# Side-chain fit between a minibinder and an anti-sigma factor antagonist

The target, an anti-sigma factor antagonist from Calditrichota, poses a problem of mixed chemistry. Its binding site places leucine, isoleucine and methionine side chains among serines, threonines and exposed backbone groups. A binder must cover the nonpolar surface without leaving buried polar atoms short of partners. No binding is measured here: every structure and outcome is a computational prediction.

Target sequence: MLKIKKSSIDNIGVITLVGKLSGIDCTGTIQEKVKEINSKEKIKNFIVDMAKVKWIDSTGLGELIATLSSVQKQGGNMVLVNIPSPVQSLLKMTNLDQIFDTFNNMDDALAAFNSKKKK

Starting binder sequence: SMTPKELLKEVRRVIETEKDKEKIEKKLRPIADKFFDDNPEYFEKKEDEDEESLLYYFIYTGAMAVGYIYVNLGKEKAKEVLKGLYKNAQ

Computed backbone of the complex, before any changes:
Amino acid sequence: MLKIKKSSIDNIGVITLVGKLSGIDCTGTIQEKVKEINSKEKIKNFIVDMAKVKWIDSTGLGELIATLSSVQKQGGNMVLVNIPSPVQSLLKMTNLDQIFDTFNNMDDALAAFNSKKKK
Amino acid sequence: SMTPKELLKEVRRVIETEKDKEKIEKKLRPIADKFFDDNPEYFEKKEDEDEESLLYYFIYTGAMAVGYIYVNLGKEKAKEVLKGLYKNAQ
């Protein structure tokens, strides 16, 4: 079961994931929260906080990939932070670590958005 | 029984020959299902996962992710990810 909390910091959307990012029930859920923030607050850049993610399967990866694509199509970027070791291993072994920009903590992710030319 | 390398070979064939993004999942799903069905010993729920079962899970999960990448991020990105999966299937 996945719970999703949303907030914002310095015009960057923060999506906090809690629980299992798996199964059909997670399809579209992260995308919905991103769309809410984007439309209501004109926020294009997102940080996904994964510190409390317990598990992820191919459906959960698909949800992350689709959300990244949606954010990029709107001219923004999405990064992952606080990735638990089992999830980091999955990303590396599936070669998905080249798809996502990842950071060890929130402060590094925020700094990265401040240092980019387009952001 | 389908091996990890054979799974990835079939995935490569699909992404290189199928041009319609809407058909990618439809073609990849049966291939992934056969891999899962051929190798039940690696997908049984266990208290401790051994290294080989984790490899099978990672390759299975990665094969499905290649499809999601093709649909959402394009063919070239999918080929890049698939290339890395081949290395890990060694």

The 90-residue binder meets the target through its third helix, including positions 57 to 73, and its fourth, including positions 77 to 88. Each trial introduces two binder mutations into the parent sequence, the best design so far, and is compared with it.

## 1. Positions 72 and 81

The first trial combines p.Asn72Arg and p.Val81Tyr. Asn72 lies against target Ile65, Ala66 and Ser69, with a backbone hydrogen bond to the serine, while Val81 touches target Asn95 and Ile99. The modelled interface deteriorates sharply, and the parent sequence stays. The variant cannot be placed reliably on the target, so crowding by the larger side chains is only a conjecture.

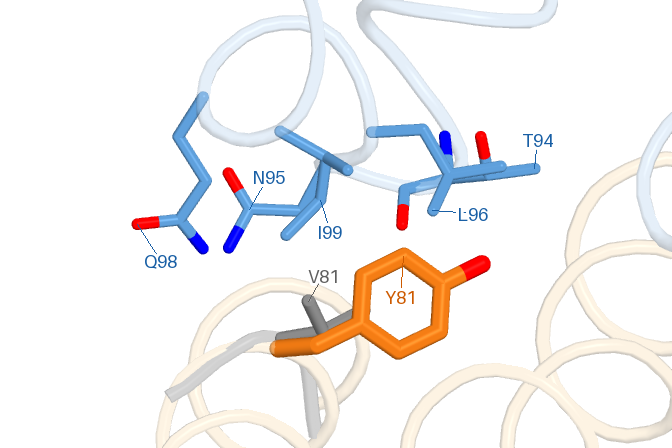
p.Val81Tyr laid onto the parent's pose near target Asn95 and Ile99, with the old side chain gray, the new one orange and target residues blue. Throughout, dashed lines are the polar contacts of just the one model drawn; some don't hold up in repeat predictions, and the text doesn't count them.

## 2. Positions 69 and 84

In p.Ile69Tyr and p.Gly84Lys, the replaced isoleucine sits among target Ile65, Leu96 and Ile99, and the glycine grazes target Asn95. The pair is predicted to impair binding severely and is discarded. Again no dependable arrangement emerges. Tyrosine may be too bulky for the aliphatic cluster, or lysine for the space left by glycine.

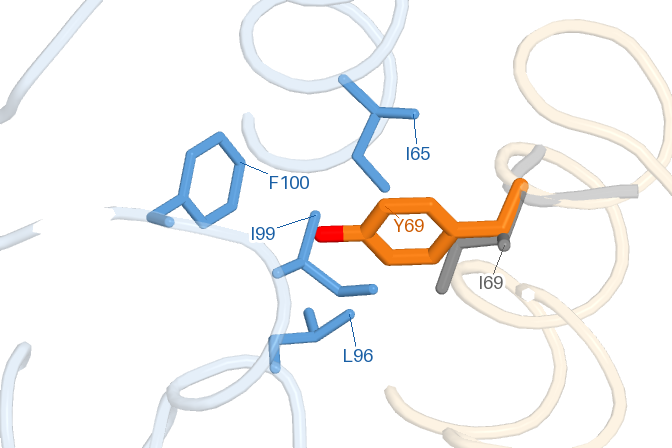
p.Ile69Tyr laid onto the parent's pose beside target Ile65, Leu96, Ile99 and Phe100.

## 3. Positions 68 and 85

Tyr68 covers target Gly62, and Leu85 touches target Thr94. With p.Tyr68His and p.Leu85Ile, the modelled interface is about as good as before, and the parent sequence stands. Both contacts persist and histidine adds a hydrogen bond to the backbone of target Ser58, but binder Ala65 loses target Leu96. Gain and loss may cancel.

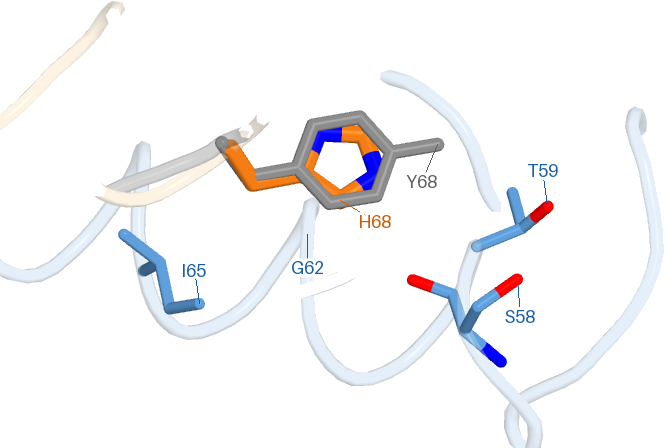
p.Tyr68His beside target Ser58, Thr59, Gly62 and Ile65.

## 4. Positions 57 and 72

Next come p.Tyr57Asp and p.Asn72Ser. Tyr57 rests on target Trp55 and hydrogen-bonds to the backbone of target Ile56; Asn72 spans target Ile65, Ala66 and Ser69. This variant is less likely to bind, by the model, and is dropped. Aspartate makes no lasting contact, serine retains only Ile65 and the backbone bond, and binder Asn88 stops packing against target Met93. The shorter side chains probably cover too little surface.

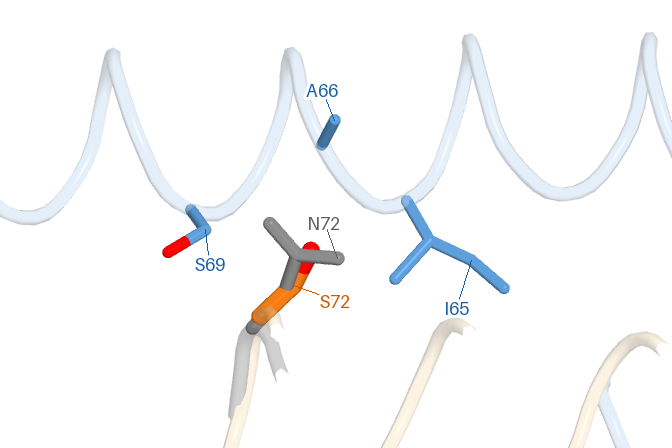
p.Asn72Ser beside target Ile65, Ala66 and Ser69.

## 5. Positions 68 and 85

The mutations p.Tyr68Arg and p.Leu85Ala replace the residues touching target Gly62 and Thr94, respectively. The combination is computed to be unfavorable and is not kept. Both contacts survive, while binder Thr61 gains target Asp57 and binder Ala65 gains target Leu61. The contacts therefore leave the decline unexplained, although alanine offers less nonpolar surface than leucine.

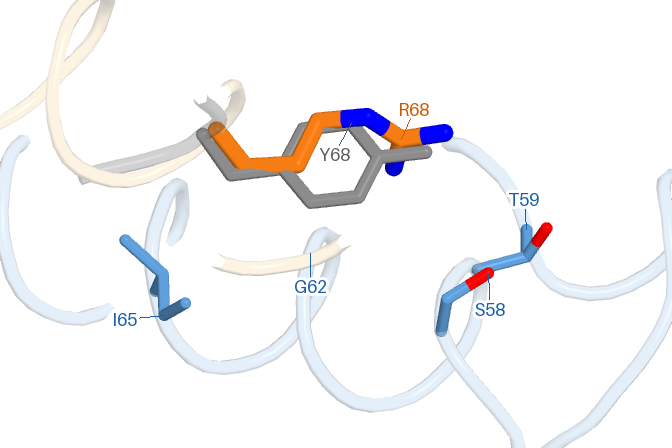
p.Tyr68Arg beside target Ser58, Thr59, Gly62 and Ile65.

## 6. Positions 73 and 81

This trial pairs p.Leu73Val with p.Val81His. Leu73 reaches target Ile65, Ser69 and Ile99, and Val81 meets target Asn95 and Ile99. The modelled interface deteriorates greatly, so neither is retained. Val73 has no steady partner, and binder Asn72 loses target Ile65. Histidine trades Ile99 for target Thr94 and Leu96, bonding to the threonine's backbone. That bond seems a poor exchange for coverage of the isoleucines.

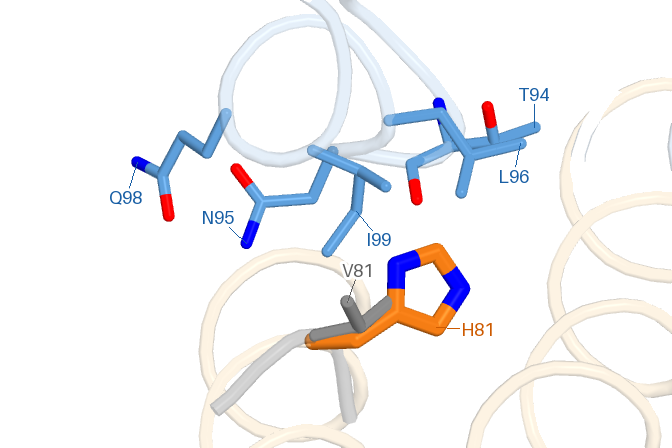
p.Val81His beside target Thr94, Asn95, Leu96 and Ile99.

## 7. Positions 57 and 65

Here p.Tyr57Phe alters the residue touching target Trp55 and Ile56, and p.Ala65Leu enlarges the one facing target Leu96. By the model, the variant is far less likely to bind, and it is set aside. Phenylalanine keeps Trp55 and adds target Leu90, but has no hydroxyl for the Ile56 bond. Leucine adds target Ser58 and Leu61, while binder Val81 loses target Asn95. Either the missing bond or wedging by leucine could be responsible.

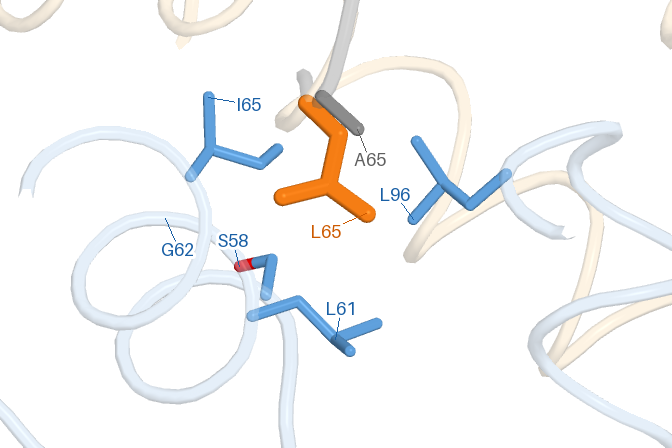
p.Ala65Leu among target Ser58, Leu61, Gly62, Ile65 and Leu96.

## 8. Positions 68 and 84

The pair p.Tyr68Asn and p.Gly84Ser changes the ring over target Gly62 and the glycine skirting target Asn95. It is computed to be strongly unfavorable, and the parent sequence remains. Asparagine keeps Gly62. Serine now presses on Asn95, which loses its backbone bond with binder Glu80 and its contact with binder Val81. Even a small side chain at position 84 may displace this target loop.

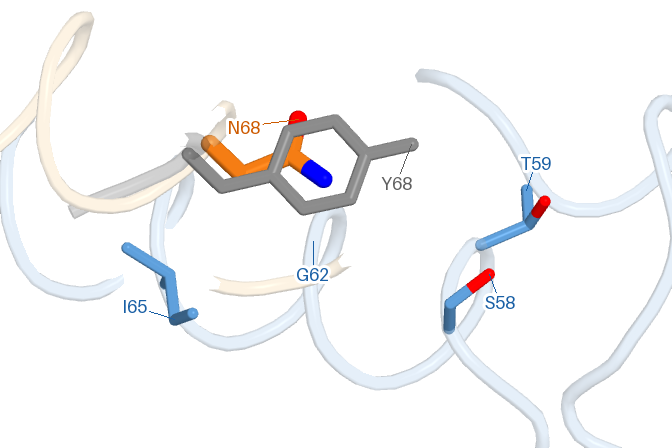
p.Tyr68Asn beside target Ser58, Thr59, Gly62 and Ile65.

## 9. Positions 68 and 72

Tyr68 and Asn72 follow one target helix from Gly62 to Ser69. Introducing p.Tyr68Ser and p.Asn72Met is predicted to impair binding greatly, and both are abandoned. The complex is too uncertain for contacts to be read, leaving the cause unresolved.

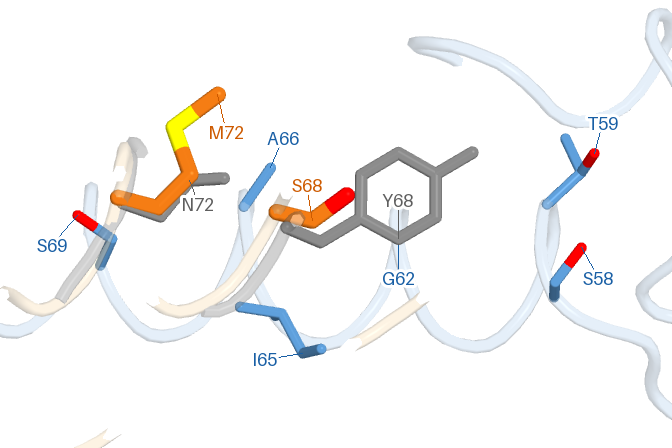
p.Tyr68Ser and p.Asn72Met near target Gly62, Ile65, Ala66 and Ser69.

## 10. Positions 85 and 88

The mutations are p.Leu85Tyr and p.Asn88Tyr. Leu85 touches target Thr94, while Asn88 lies against target Met93 and bonds to its backbone. The variant is much less likely to bind, by the model, and is rejected. No credible placement is found. Losing the asparagine's amide, or accommodating two tyrosines one turn apart, may be costly.

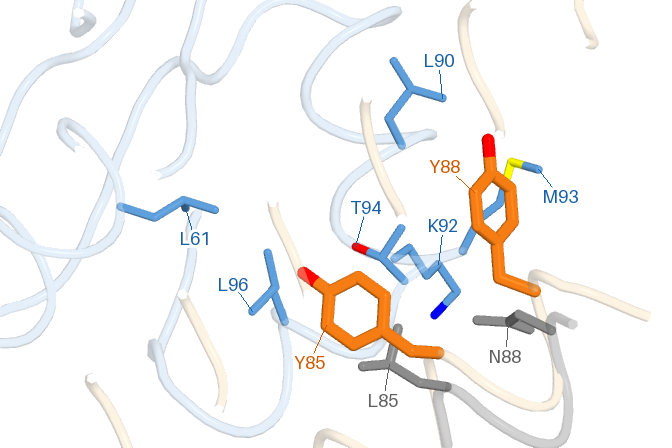
p.Leu85Tyr and p.Asn88Tyr near target Leu90, Lys92, Met93 and Thr94.

## 11. Positions 58 and 64

Phe58 lies against target Leu90 and Met93, and Met64 against target Ser58. With p.Phe58Tyr and p.Met64Ile, the modelled interface improves, and the variant becomes the parent sequence. Both residues keep their partners, so the contacts do not explain the gain. Tyrosine's hydroxyl may suit a partly exposed position, or the less flexible isoleucine may cost less to immobilize.

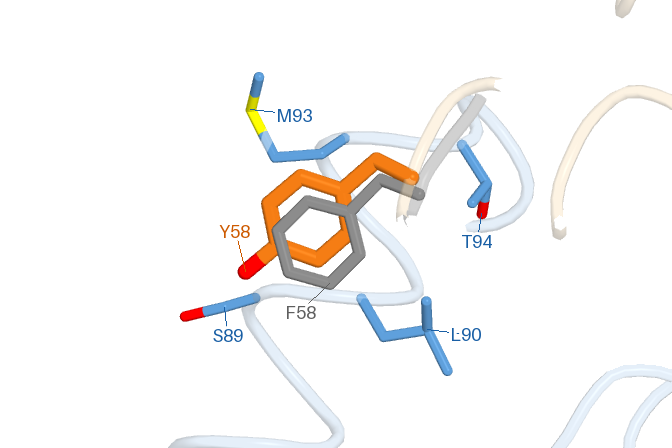
p.Phe58Tyr beside target Ser89, Leu90, Met93 and Thr94.

## 12. Positions 61 and 68

In p.Thr61Gln and p.Tyr68Ile, the original residues touch target Ser58 and Leu90, and target Gly62, respectively. A large impairment of binding is predicted, and the parent sequence is kept. Glutamine adds target Asp57 and hydrogen bonds to Ser58, and isoleucine adds target Ile65. However, binder Ala65 loses target Leu96, and a backbone bond between binder Val81 and target Asn95 disappears. The local gains may disturb the wider fit.

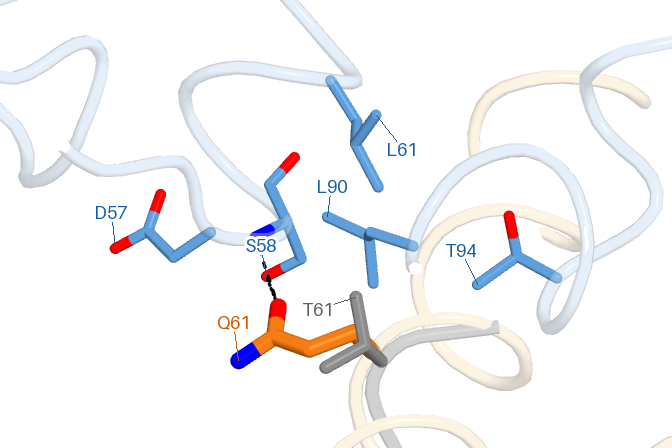
p.Thr61Gln beside target Asp57, Ser58, Leu61 and Leu90.

## 13. Positions 59 and 73

Ile59 has no steady target partner, whereas Leu73 touches target Ile65, Ser69 and Ile99. The pair p.Ile59Thr and p.Leu73Phe is computed to be favorable and enters the parent sequence. Threonine also makes no lasting contact. Phenylalanine exchanges Ile99 for target Leu68, and binder Ala65 loses target Leu96. The ring plausibly covers this helix better, consistent with valine's lost contacts in trial 6, though an indirect effect of threonine remains possible.

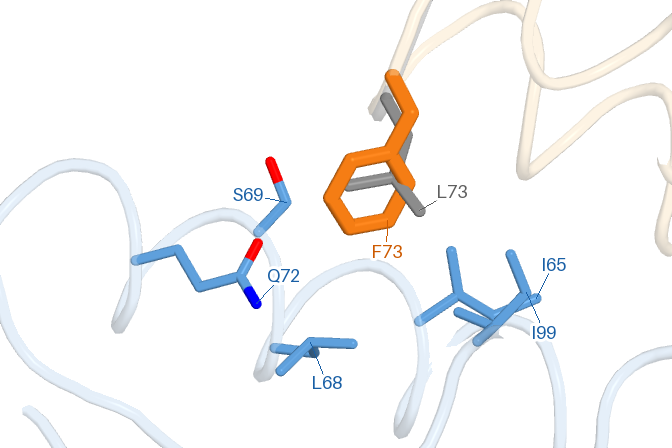
p.Leu73Phe beside target Ile65, Leu68, Ser69 and Ile99.

## 14. Positions 68 and 72

Tyr68 now touches target Gly62 and Ile65, while Asn72 holds target Ile65, Ala66 and Ser69. Predicted binding is essentially unchanged by p.Tyr68Asp and p.Asn72His, and neither is adopted. Aspartate keeps only Ile65, histidine keeps all three partners without the backbone bond, and binder Ala65 regains target Leu96. Neither the tyrosine ring nor that bond appears indispensable.

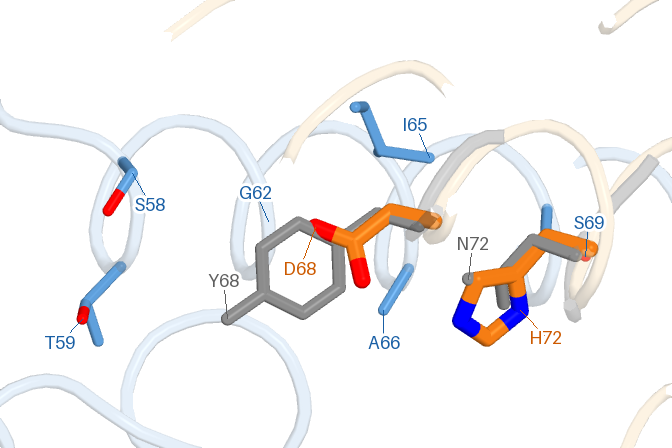
p.Tyr68Asp and p.Asn72His near target Gly62, Ile65, Ala66 and Ser69.

## 15. Positions 62 and 85

The mutations p.Gly62His and p.Leu85Ser both face target Thr94, which the glycine brushes and the leucine contacts fully. The modelled interface deteriorates, and the parent sequence stays. Histidine meets Thr94 and bonds to its backbone, but serine has no stable contact, and binder Asn88 loses its bond to target Met93. As with alanine, position 85 may need more bulk.

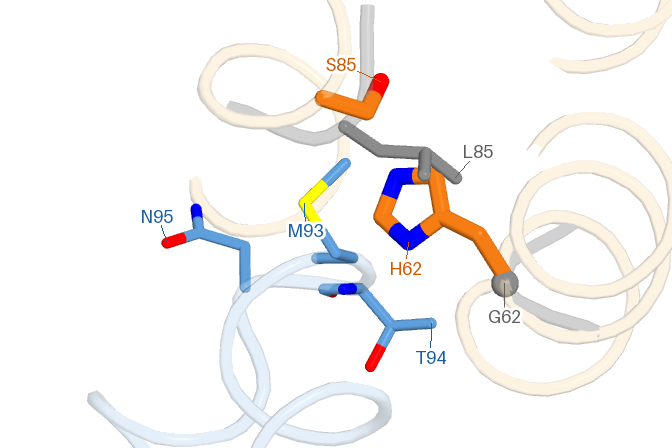
p.Gly62His and p.Leu85Ser beside target Met93, Thr94 and Asn95.

## 16. Positions 85 and 89

Leu85 touches target Thr94, and Ala89 has no regular partner. Together, p.Leu85Phe and p.Ala89Val are predicted to improve binding, and both are carried forward. Phenylalanine spans target Met93 and Thr94, while valine skims Met93. Binder Thr61 and Ala65 gain target Asp57 and Leu61, respectively. Better burial of the methionine is a likely reason, suggesting that trial 10 suffers from tyrosine's hydroxyl or the accompanying mutation more than from ring size.

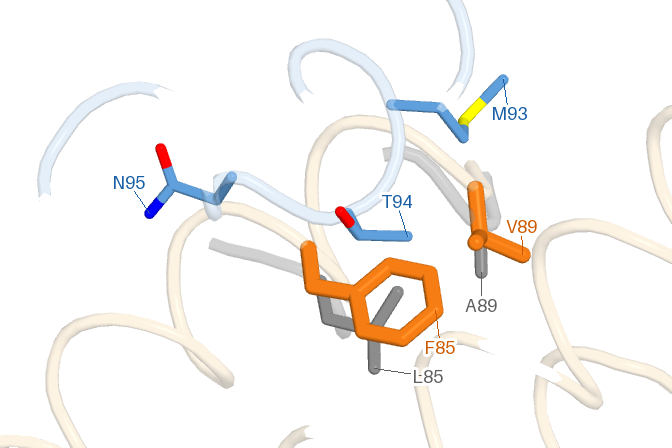
p.Leu85Phe and p.Ala89Val beside target Met93, Thr94 and Asn95.

## 17. Positions 68 and 69

With p.Tyr68Asp and p.Ile69Val, the trial alters residues touching target Gly62 and Ile65, and target Ile65, Leu96 and Ile99, respectively. The variant is about equally likely to bind, by the model, and the parent sequence stands. Aspartate keeps both partners, while valine only grazes its three. Binder Val81 gains target Leu96, perhaps compensating.

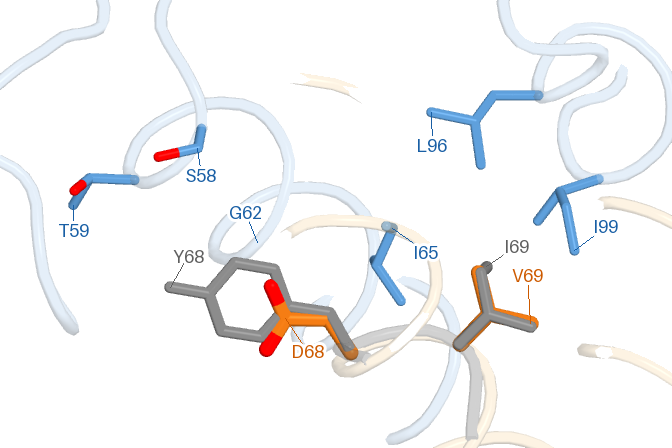
p.Tyr68Asp and p.Ile69Val near target Gly62, Ile65, Leu96 and Ile99.

## 18. Positions 61 and 69

Here p.Thr61Ala shortens the residue touching target Asp57, Ser58 and Leu90, and p.Ile69Val the one among target Ile65, Leu96 and Ile99. The pair is computed to be roughly neutral and is not adopted. Alanine retains only Ser58, and valine's contacts are again faint. Both positions seem to tolerate modest trimming.

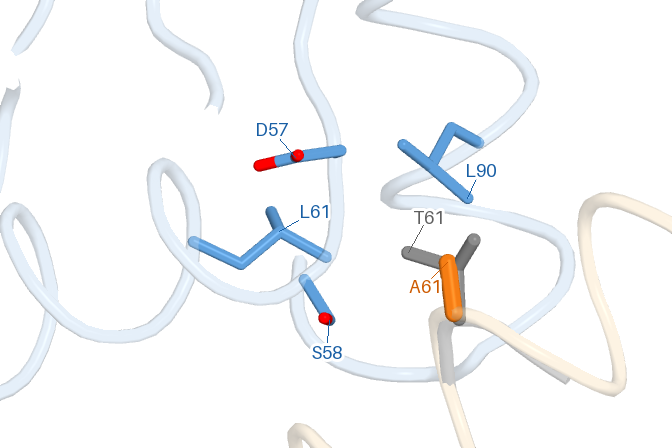
p.Thr61Ala beside target Asp57, Ser58, Leu61 and Leu90.

## What the target asks of a binder

The best design comes from trial 16 and carries p.Phe58Tyr, p.Ile59Thr, p.Met64Ile, p.Leu73Phe, p.Leu85Phe and p.Ala89Val. Its interface is modelled with confidence, and it is far more likely to bind, by the model, than the starting design.

Final binder sequence: SMTPKELLKEVRRVIETEKDKEKIEKKLRPIADKFFDDNPEYFEKKEDEDEESLLYYYTYTGAIAVGYIYVNFGKEKAKEVLKGFYKNVQ

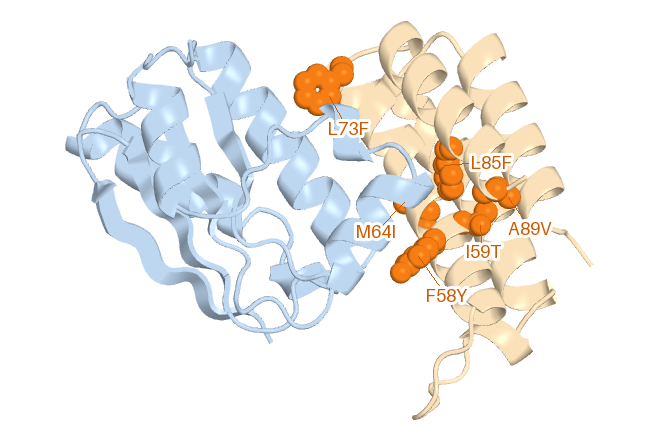
The final complex, with the target pale blue, the binder pale orange and side chains differing from the start as orange spheres.

Since all mutations come in pairs, individual preferences remain inferences. The predictions favor aromatic coverage of the target's helices: binder Phe73 over target Ile65 and Leu68, Tyr58 over target Leu90 and Met93, and Phe85 over target Met93 and Thr94. Between them, they favor aliphatic residues, with isoleucine or valine at binder position 69 facing target Ile65, Leu96 and Ile99, valine at 81 facing target Asn95 and Ile99, and isoleucine at 64 against target Ser58.

They also favor keeping binder Tyr57 and Asn88, which combine packing with hydrogen bonds to the target backbone. Binder position 72 accepts asparagine or histidine, and 68 accepts tyrosine, histidine or aspartate, although other replacements there accompany declines.

The changes to avoid, by the model, are enlargement of binder Thr61, Ala65 or Gly84, rings at 69 or 81, and short side chains at 73 or 85. Added hydrogen bonds never accompany a predicted improvement in these trials, so the model appears to favor nonpolar coverage that preserves the existing fit.